An arginine on a loop stands out from the binding site of this target, a TNase-like domain-containing protein from Alphaproteobacteria. Beside it lie a hydrophobic patch and an exposed strand edge, which pairs with the first strand of a 71-residue minibinder.

Target sequence: MWRLILLTCLWSFAAVAQTDDDTTVRPAAKPRFQVVDGNTVRFASQFVRLFAIEAPAKGQTCDDGQWHPAPLAKKALEEFIAGRPVTCKQVDVDSRNSRPMAQCFAGDDDLQAMMVSAGWAWAVGPYRDRYAPEELEAAVRKAGVHGHRCIPPSEKRAQPRDRNGQ

Starting binder: MKDVISIWYETRDGEVVEFKAKDGIIYARRYTTDGRVKDYRIPDTPENRELLDALPSPDGLRYLARRRKLQ

The predicted pose of the binder on its target:
Amino acid sequence: MWRLILLTCLWSFAAVAQTDDDTTVRPAAKPRFQVVDGNTVRFASQFVRLFAIEAPAKGQTCDDGQWHPAPLAKKALEEFIAGRPVTCKQVDVDSRNSRPMAQCFAGDDDLQAMMVSAGWAWAVGPYRDRYAPEELEAAVRKAGVHGHRCIPPSEKRAQPRDRNGQ
Amino acid sequence: MKDVISIWYETRDGEVVEFKAKDGIIYARRYTTDGRVKDYRIPDTPENRELLDALPSPDGLRYLARRRKLQ
Repeated sequence: MWRLILLTCLWSFAAVAQTDDDTTVRPAAKPRFQVVDGNTVRFASQFVRLFAIEAPAKGQTCDDGQWHPAPLAKKALEEFIAGRPVTCKQVDVDSRNSRPMAQCFAGDDDLQAMMVSAGWAWAVGPYRDRYAPEELEAAVRKAGVHGHRCIPPSEKRAQPRDRNGQ
Repeated sequence: MKDVISIWYETRDGEVVEFKAKDGIIYARRYTTDGRVKDYRIPDTPENRELLDALPSPDGLRYLARRRKLQ
């Protein structure tokens, strides 16, 4: 009798199912890495932008408001990472928000290239030539954003506040 | 940014390591999942630069752990 009670108490305490019912139980550990959106990741408190690419902005729509690509681009980046460790090597600083811009990898896979080739980001800025071949292939295949009527970053930035101020 | 190299590395256990190379020293900052921060200084030698350049692989972090154990 007491032997079974001791064994059940040890097993019950070690495998306590009541912790699943207790909403006050805190996780023991949290990963220090997170995908933030289709072109931004976080290492600890540092946000890092994937260099030379731009994913659809939060709230951006295509096809006259019928298609919302930003959540799909975030999901695509998460799927390309596939739970593998991510490494980013800084290339420059994003002048708009002072965030580091970095070339990021999951294993040996270039995440910028994967995002552009699948049509979940455009090649942009002074480094766009690095991924222009991937963008051309995505456009020919009508992959991701290229299969929809989206306003690309180059056209969005070509409509500056200057029209309003002068 | 010609002489300052920043590399962010995620471990399989969800930790993060930030590397910065400046003025002959490689600074490594390790962020553990329980919120601790551990700092390391590594000489900026050709051998250590090769390891930093290889850090897209998990083996770089194991090497740093072995060196800490030996020191």

All structures and outcomes here are computed, by comparing predicted interfaces, and none is measured. Each mutant is built on and compared with the reference, the best design so far, beginning with the starting binder. Mutated residues are always the binder's.

## Trp8→Met/Val16→Tyr

Trp8, in strand 1, sits among the target's Phe43, Gln46, Val48, Cys88, Gln90 and Pro100, while Val16, in strand 2, meets its Arg32 and Phe43. The predicted call is that this pair greatly reduces binding. No reliable bound arrangement emerges. Methionine may underfill the tryptophan's space, or tyrosine may crowd the valine's.

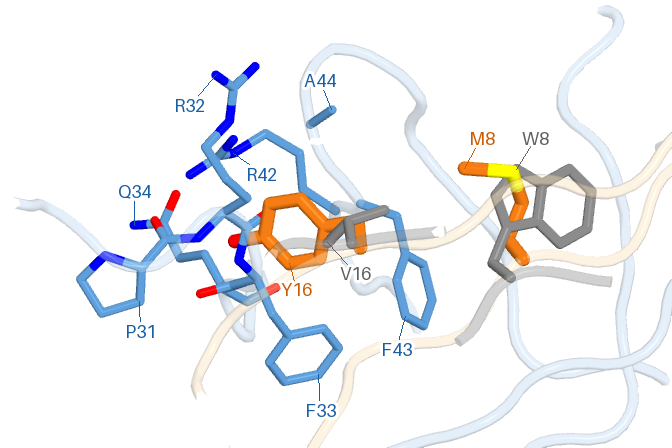
Trp8→Met/Val16→Tyr near target Arg32, Phe33 and Phe43, with old side chains gray, new ones orange and target residues blue. Here and below, any dashes link polar atoms that lie close in one sampled model; the text follows the consensus of the predictions, so the two can differ.

## Tyr31→His

Tyr31, in strand 3, rests against target Arg32 and Ala44. Relative to the reference, predicted binding persists about unchanged. The binder shifts, and His31 keeps only the Ala44 contact, so a smaller aromatic ring seems adequate here. The mutation is not kept.

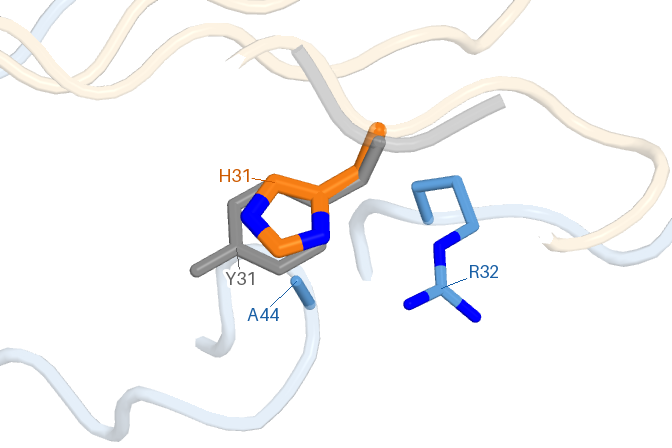
Tyr31→His beside target Arg32 and Ala44.

## Arg12→Val/Val16→Ile/Tyr31→Asn

The loop residue Arg12 lies against target Pro85, and Val16 and Tyr31 both touch target Arg32. Introduced together, these mutations give a modelled affinity that is compromised. The binder cannot be placed with confidence. Losing the ring at position 31 is one possible cause, inseparable from the other changes.

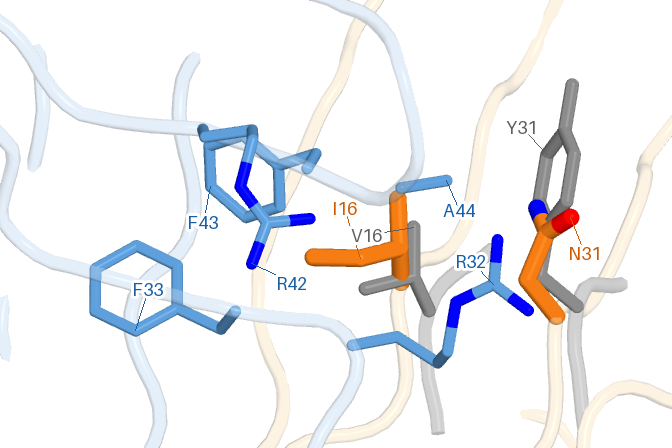
Val16→Ile/Tyr31→Asn near target Arg32, Phe43 and Ala44.

## Tyr9→Phe

Tyr9, in strand 1, leans on target Thr87. Following this mutation, the binder is expected to bind about as tightly as the reference. Phe9 holds the same contact despite a shift in pose, suggesting that the hydroxyl adds little. Tyr9 stays.

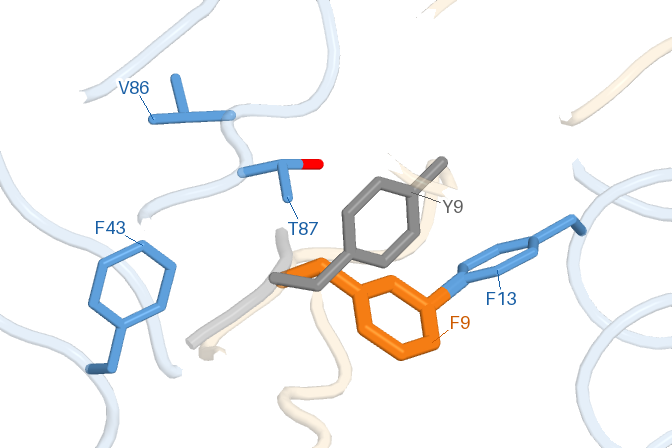
Tyr9→Phe near target Val86 and Thr87.

## Glu15→Trp/Thr32→Glu

Glu15, in strand 2, and Thr32, in strand 3, only graze target Arg32. Computed affinity after these mutations is sharply reduced. No dependable complex is predicted, and the faint original contacts do not explain the loss.

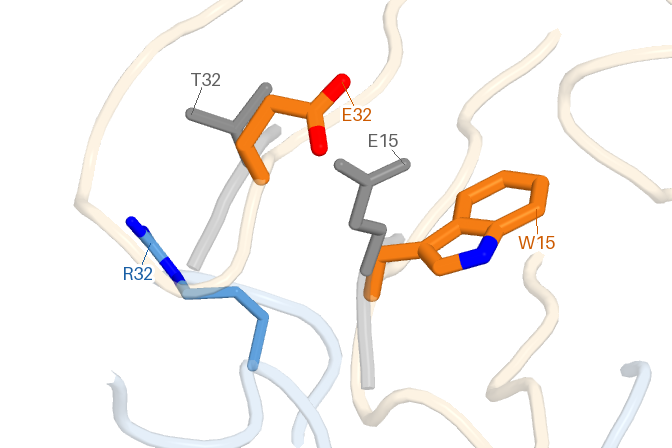
Glu15→Trp/Thr32→Glu beside target Arg32.

## Glu10→Leu

Glu10, in strand 1, touches target Phe33 and Pro85, and both its backbone and side chain hydrogen-bond to the backbone of target Val86. With leucine engineered in, the target is predicted to find the binder a much tighter partner.

Leu10 retains the backbone pairing and nestles against Phe33 and Val86, a nonpolar surface that probably suits it better than a carboxylate, which is costly to strip of water. As the pose shifts, the backbones of binder Gly35 and Arg36 gain hydrogen bonds to target Arg32, and binder Pro56 reaches target Thr87. This mutant becomes the reference.

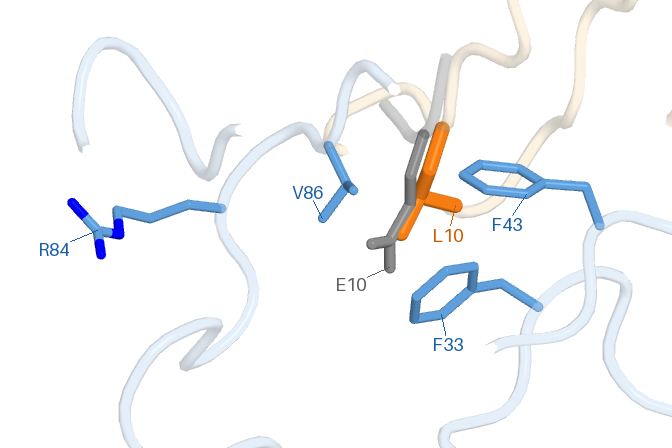
Glu10→Leu among target Phe33, Phe43, Arg84 and Val86.

## Trp8→Phe/Leu10→Glu/Pro56→Ile

Trp8 and Leu10 cover the hydrophobic patch, and the loop residue Pro56 touches target Thr87 and Lys89. The prediction is that this trio greatly reduces binding. Phe8 no longer reaches target Gln90, Ile56 makes no lasting contact, and binder Gly35 and Arg36 let go of target Arg32. Restoring Glu10 undoes the earlier gain and could explain much of this, leaving the cost of Phe8 uncertain.

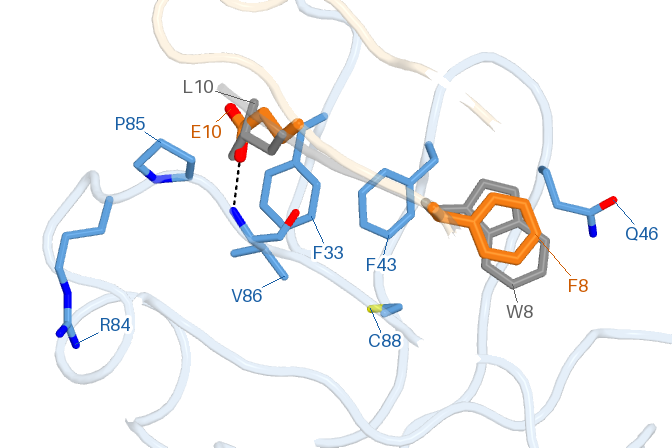
Trp8→Phe/Leu10→Glu near target Phe33, Phe43, Val86 and Cys88.

## Leu10→Asn/Tyr31→Thr/Leu64→Lys

Leu10 contacts target Phe33 and Val86, Tyr31 contacts target Arg32 and Ala44, and Leu64, in helix 2, has no regular target partner. Relative to the reference, modelled binding deteriorates severely. The binder's placement becomes uncertain. A polar residue at position 10 is a likely contributor, though it is not isolated here.

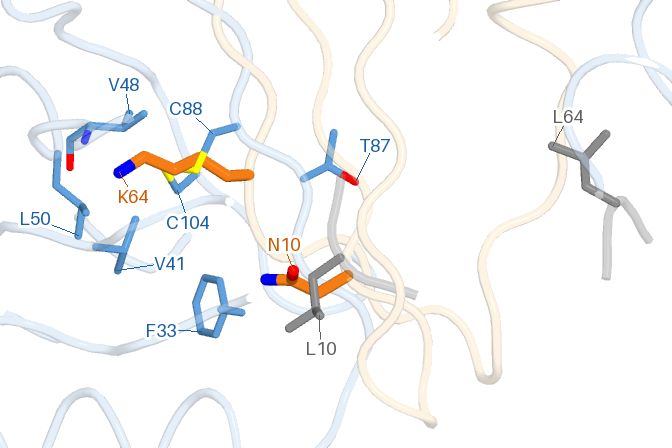
Leu10→Asn/Leu64→Lys with target Phe33, Val48, Thr87 and Cys88.

## Phe19→Leu/Leu52→Pro/Arg68→Pro

Phe19, in strand 2, touches the target's own Leu10. Leu52, in helix 1, brushes target Lys89, and Arg68, in helix 2, brushes target Trp11. These mutations give a predicted affinity that is roughly conserved. None of the new residues holds a target contact, and binder Pro56 leaves target Thr87, so those contacts appear dispensable. The reference stands.

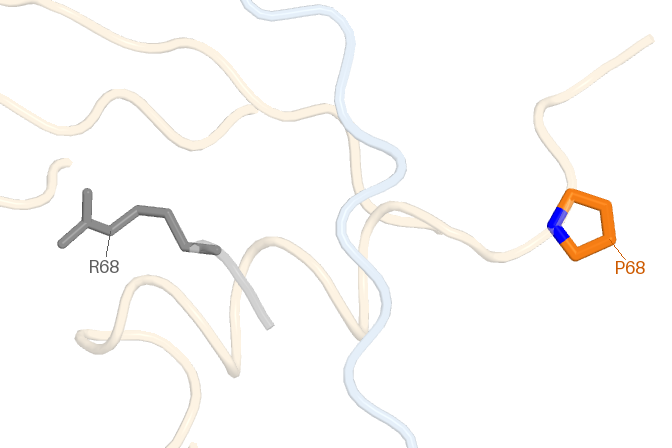
Arg68→Pro, with no target residue near enough to draw.

## Ala28→Thr/Arg30→Pro/Arg41→Met

Ala28 and Arg30, in strand 3, and Arg41, in strand 4, make no consistent contact with the target. Predicted affinity after these mutations is greatly reduced. The replacements make none either, but target Arg32 loses its contacts with binder Tyr31, Gly35 and Arg36. Proline lacks a backbone NH and may distort the sheet presenting those residues, although the other mutations could contribute.

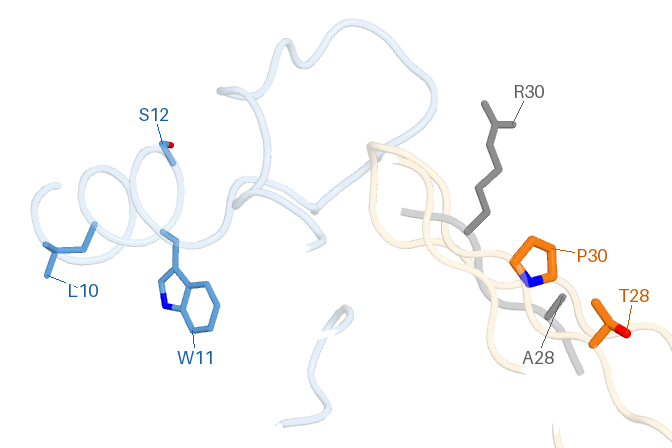
Ala28→Thr/Arg30→Pro with target Leu10, Trp11 and Ser12.

## Arg12→Leu

Arg12 reaches from its loop to target Pro85. With leucine here, the target is expected to find the binder an essentially unchanged partner. Leu12 also rests on Pro85, suggesting that this contact needs no positive charge. Arg12 stays.

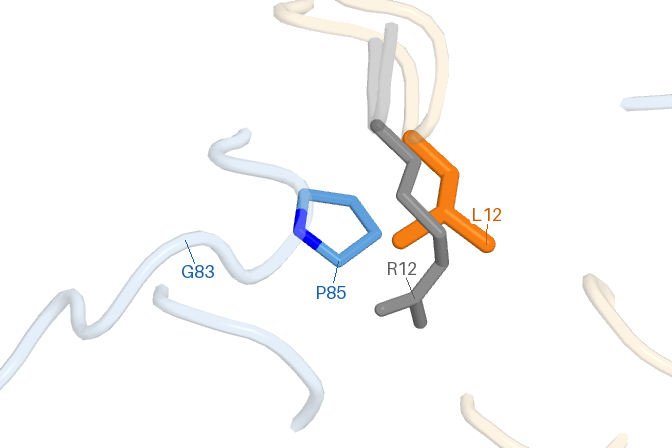
Arg12→Leu beside target Gly83 and Pro85.

## Tyr9→Phe alongside Leu10

In the current reference, Tyr9 lies against target Pro85. Following the mutation, the binder is predicted to hold the target about as tightly as before. Phe9 touches both Pro85 and Thr87 of the target, and again either ring seems to serve. It is not carried forward.

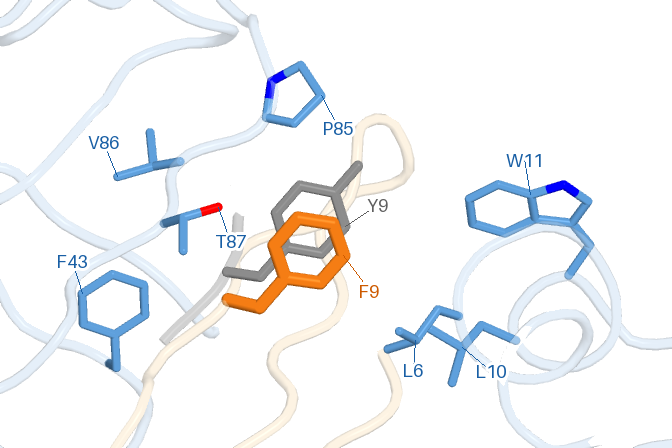
Tyr9→Phe near target Pro85, Val86 and Thr87.

## Tyr31→Leu/Val37→Ile

Tyr31 spans target Arg32 and Ala44, while Val37, in strand 4, skims that arginine. The computed call is that the pair reduces binding. Leu31 keeps only the Arg32 contact, and Ile37 has no lasting one. Target Arg32 trades hydrogen bonds with the backbones of binder Thr32, Gly35 and Arg36 for bonds with Gly14 and Thr33, apparently a poorer arrangement.

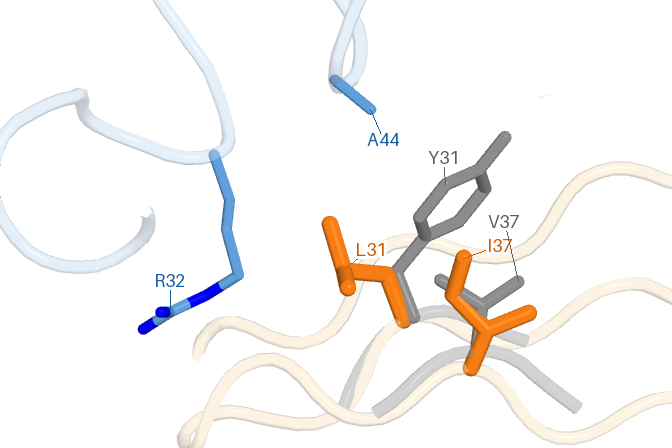
Tyr31→Leu/Val37→Ile beside target Arg32 and Ala44.

## Tyr31→Thr

Here Tyr31, with its contacts to target Arg32 and Ala44, changes alone. Relative to the reference, predicted binding deteriorates. Thr31 scarcely reaches either residue, and binder Thr32, Gly35 and Arg36 lose their backbone bonds to Arg32. Since histidine is tolerated in the starting binder, a flat ring may be what helps seat this part of the interface.

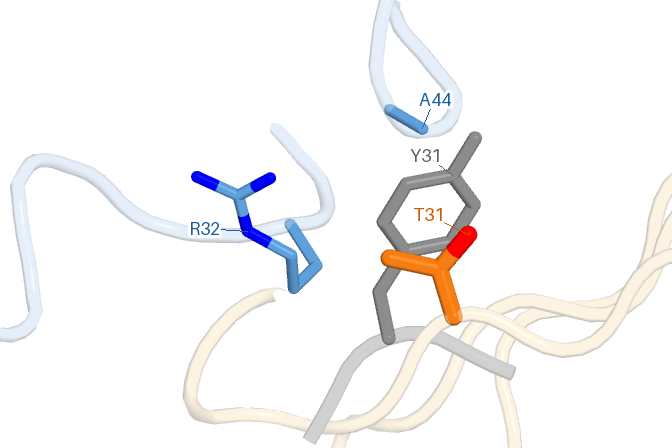
Tyr31→Thr beside target Arg32 and Ala44.

## Val4→Gly/Ile5→Asp/Pro58→Tyr

All three positions are in loops. Val4 and Ile5 have no stable target contact, and Pro58 touches target Asp108. Together, the mutations give a modelled affinity that is improved.

Target Gln90 now meets binder Asp5, lightly touches Gly4 and gains a hydrogen bond with the backbone of Ser6, while Tyr58 holds no contact. A closer fit at the start of strand 1 may be responsible, but no single mutation can be credited. All three enter the reference.

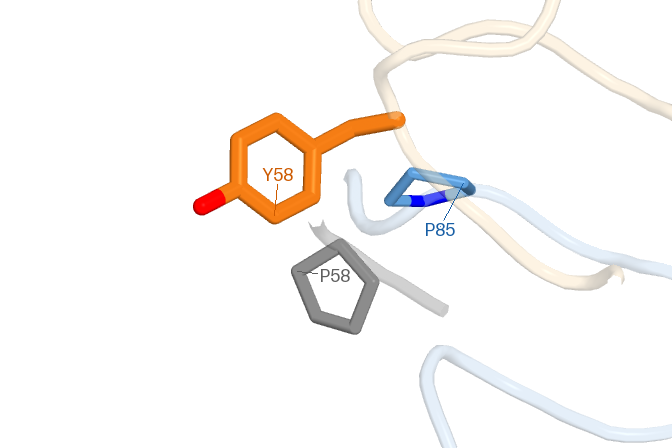
Pro58→Tyr with target Pro85.

## Leu61→Asp/Arg67→Leu

Leu61 and Arg67, in helix 2, have no persistent contact with the target. With both mutations engineered in, the target is predicted to find the binder a tighter partner. Asp61 just brushes target Pro85, Leu67 stays unengaged, and binder Pro56 exchanges target Thr87 for Asp108 as the pose shifts. These contacts do not clearly explain the gain. Both mutations are kept.

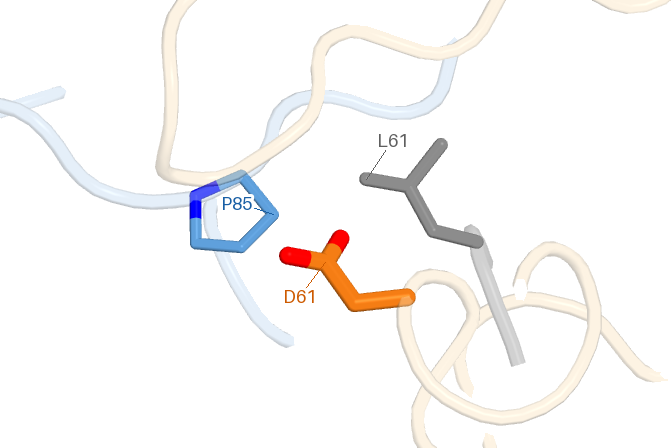
Leu61→Asp near target Pro85.

## What the target wants

The best design carries Val4→Gly/Ile5→Asp/Glu10→Leu/Pro58→Tyr/Leu61→Asp/Arg67→Leu. Its interface is modelled with confidence, and its predicted binding is far better than the starting binder's.

Final binder: MKDGDSIWYLTRDGEVVEFKAKDGIIYARRYTTDGRVKDYRIPDTPENRELLDALPSYDGDRYLARLRKLQ

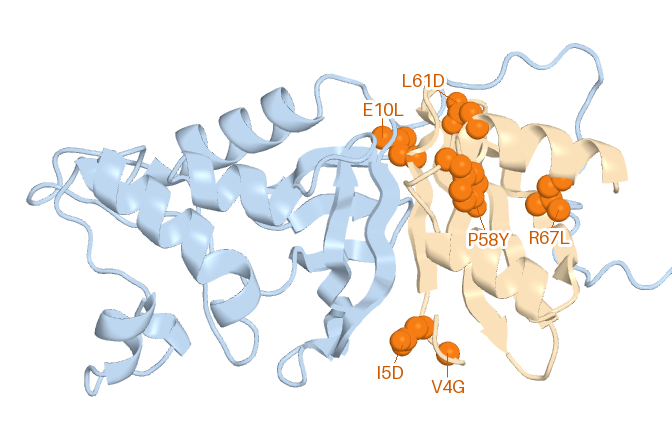
The final complex, with the target pale blue, the binder pale orange and side chains that differ from the start as orange spheres.

The predictions favor a binder strand whose positions 6, 8 and 10 pair with the backbone of target Gln90, Cys88 and Val86. The clearest preference is for a hydrophobic side chain, leucine, at position 10, against target Phe33 and Val86. Tryptophan at position 8 makes the broadest contact, although it is never replaced alone. Position 9 accepts tyrosine or phenylalanine, and position 12 arginine or leucine.

Around target Arg32, the favored arrangement keeps valine at binder position 16, an aromatic ring at 31, and backbone hydrogen bonds from 32, 35 and 36. The predictions argue against glutamate at 10 and threonine at 31. With less certainty, because the mutations come in groups, they also disfavor a smaller residue at 8, asparagine at 10, extra bulk at 16, other nonaromatic residues at 31 and proline within strand 3.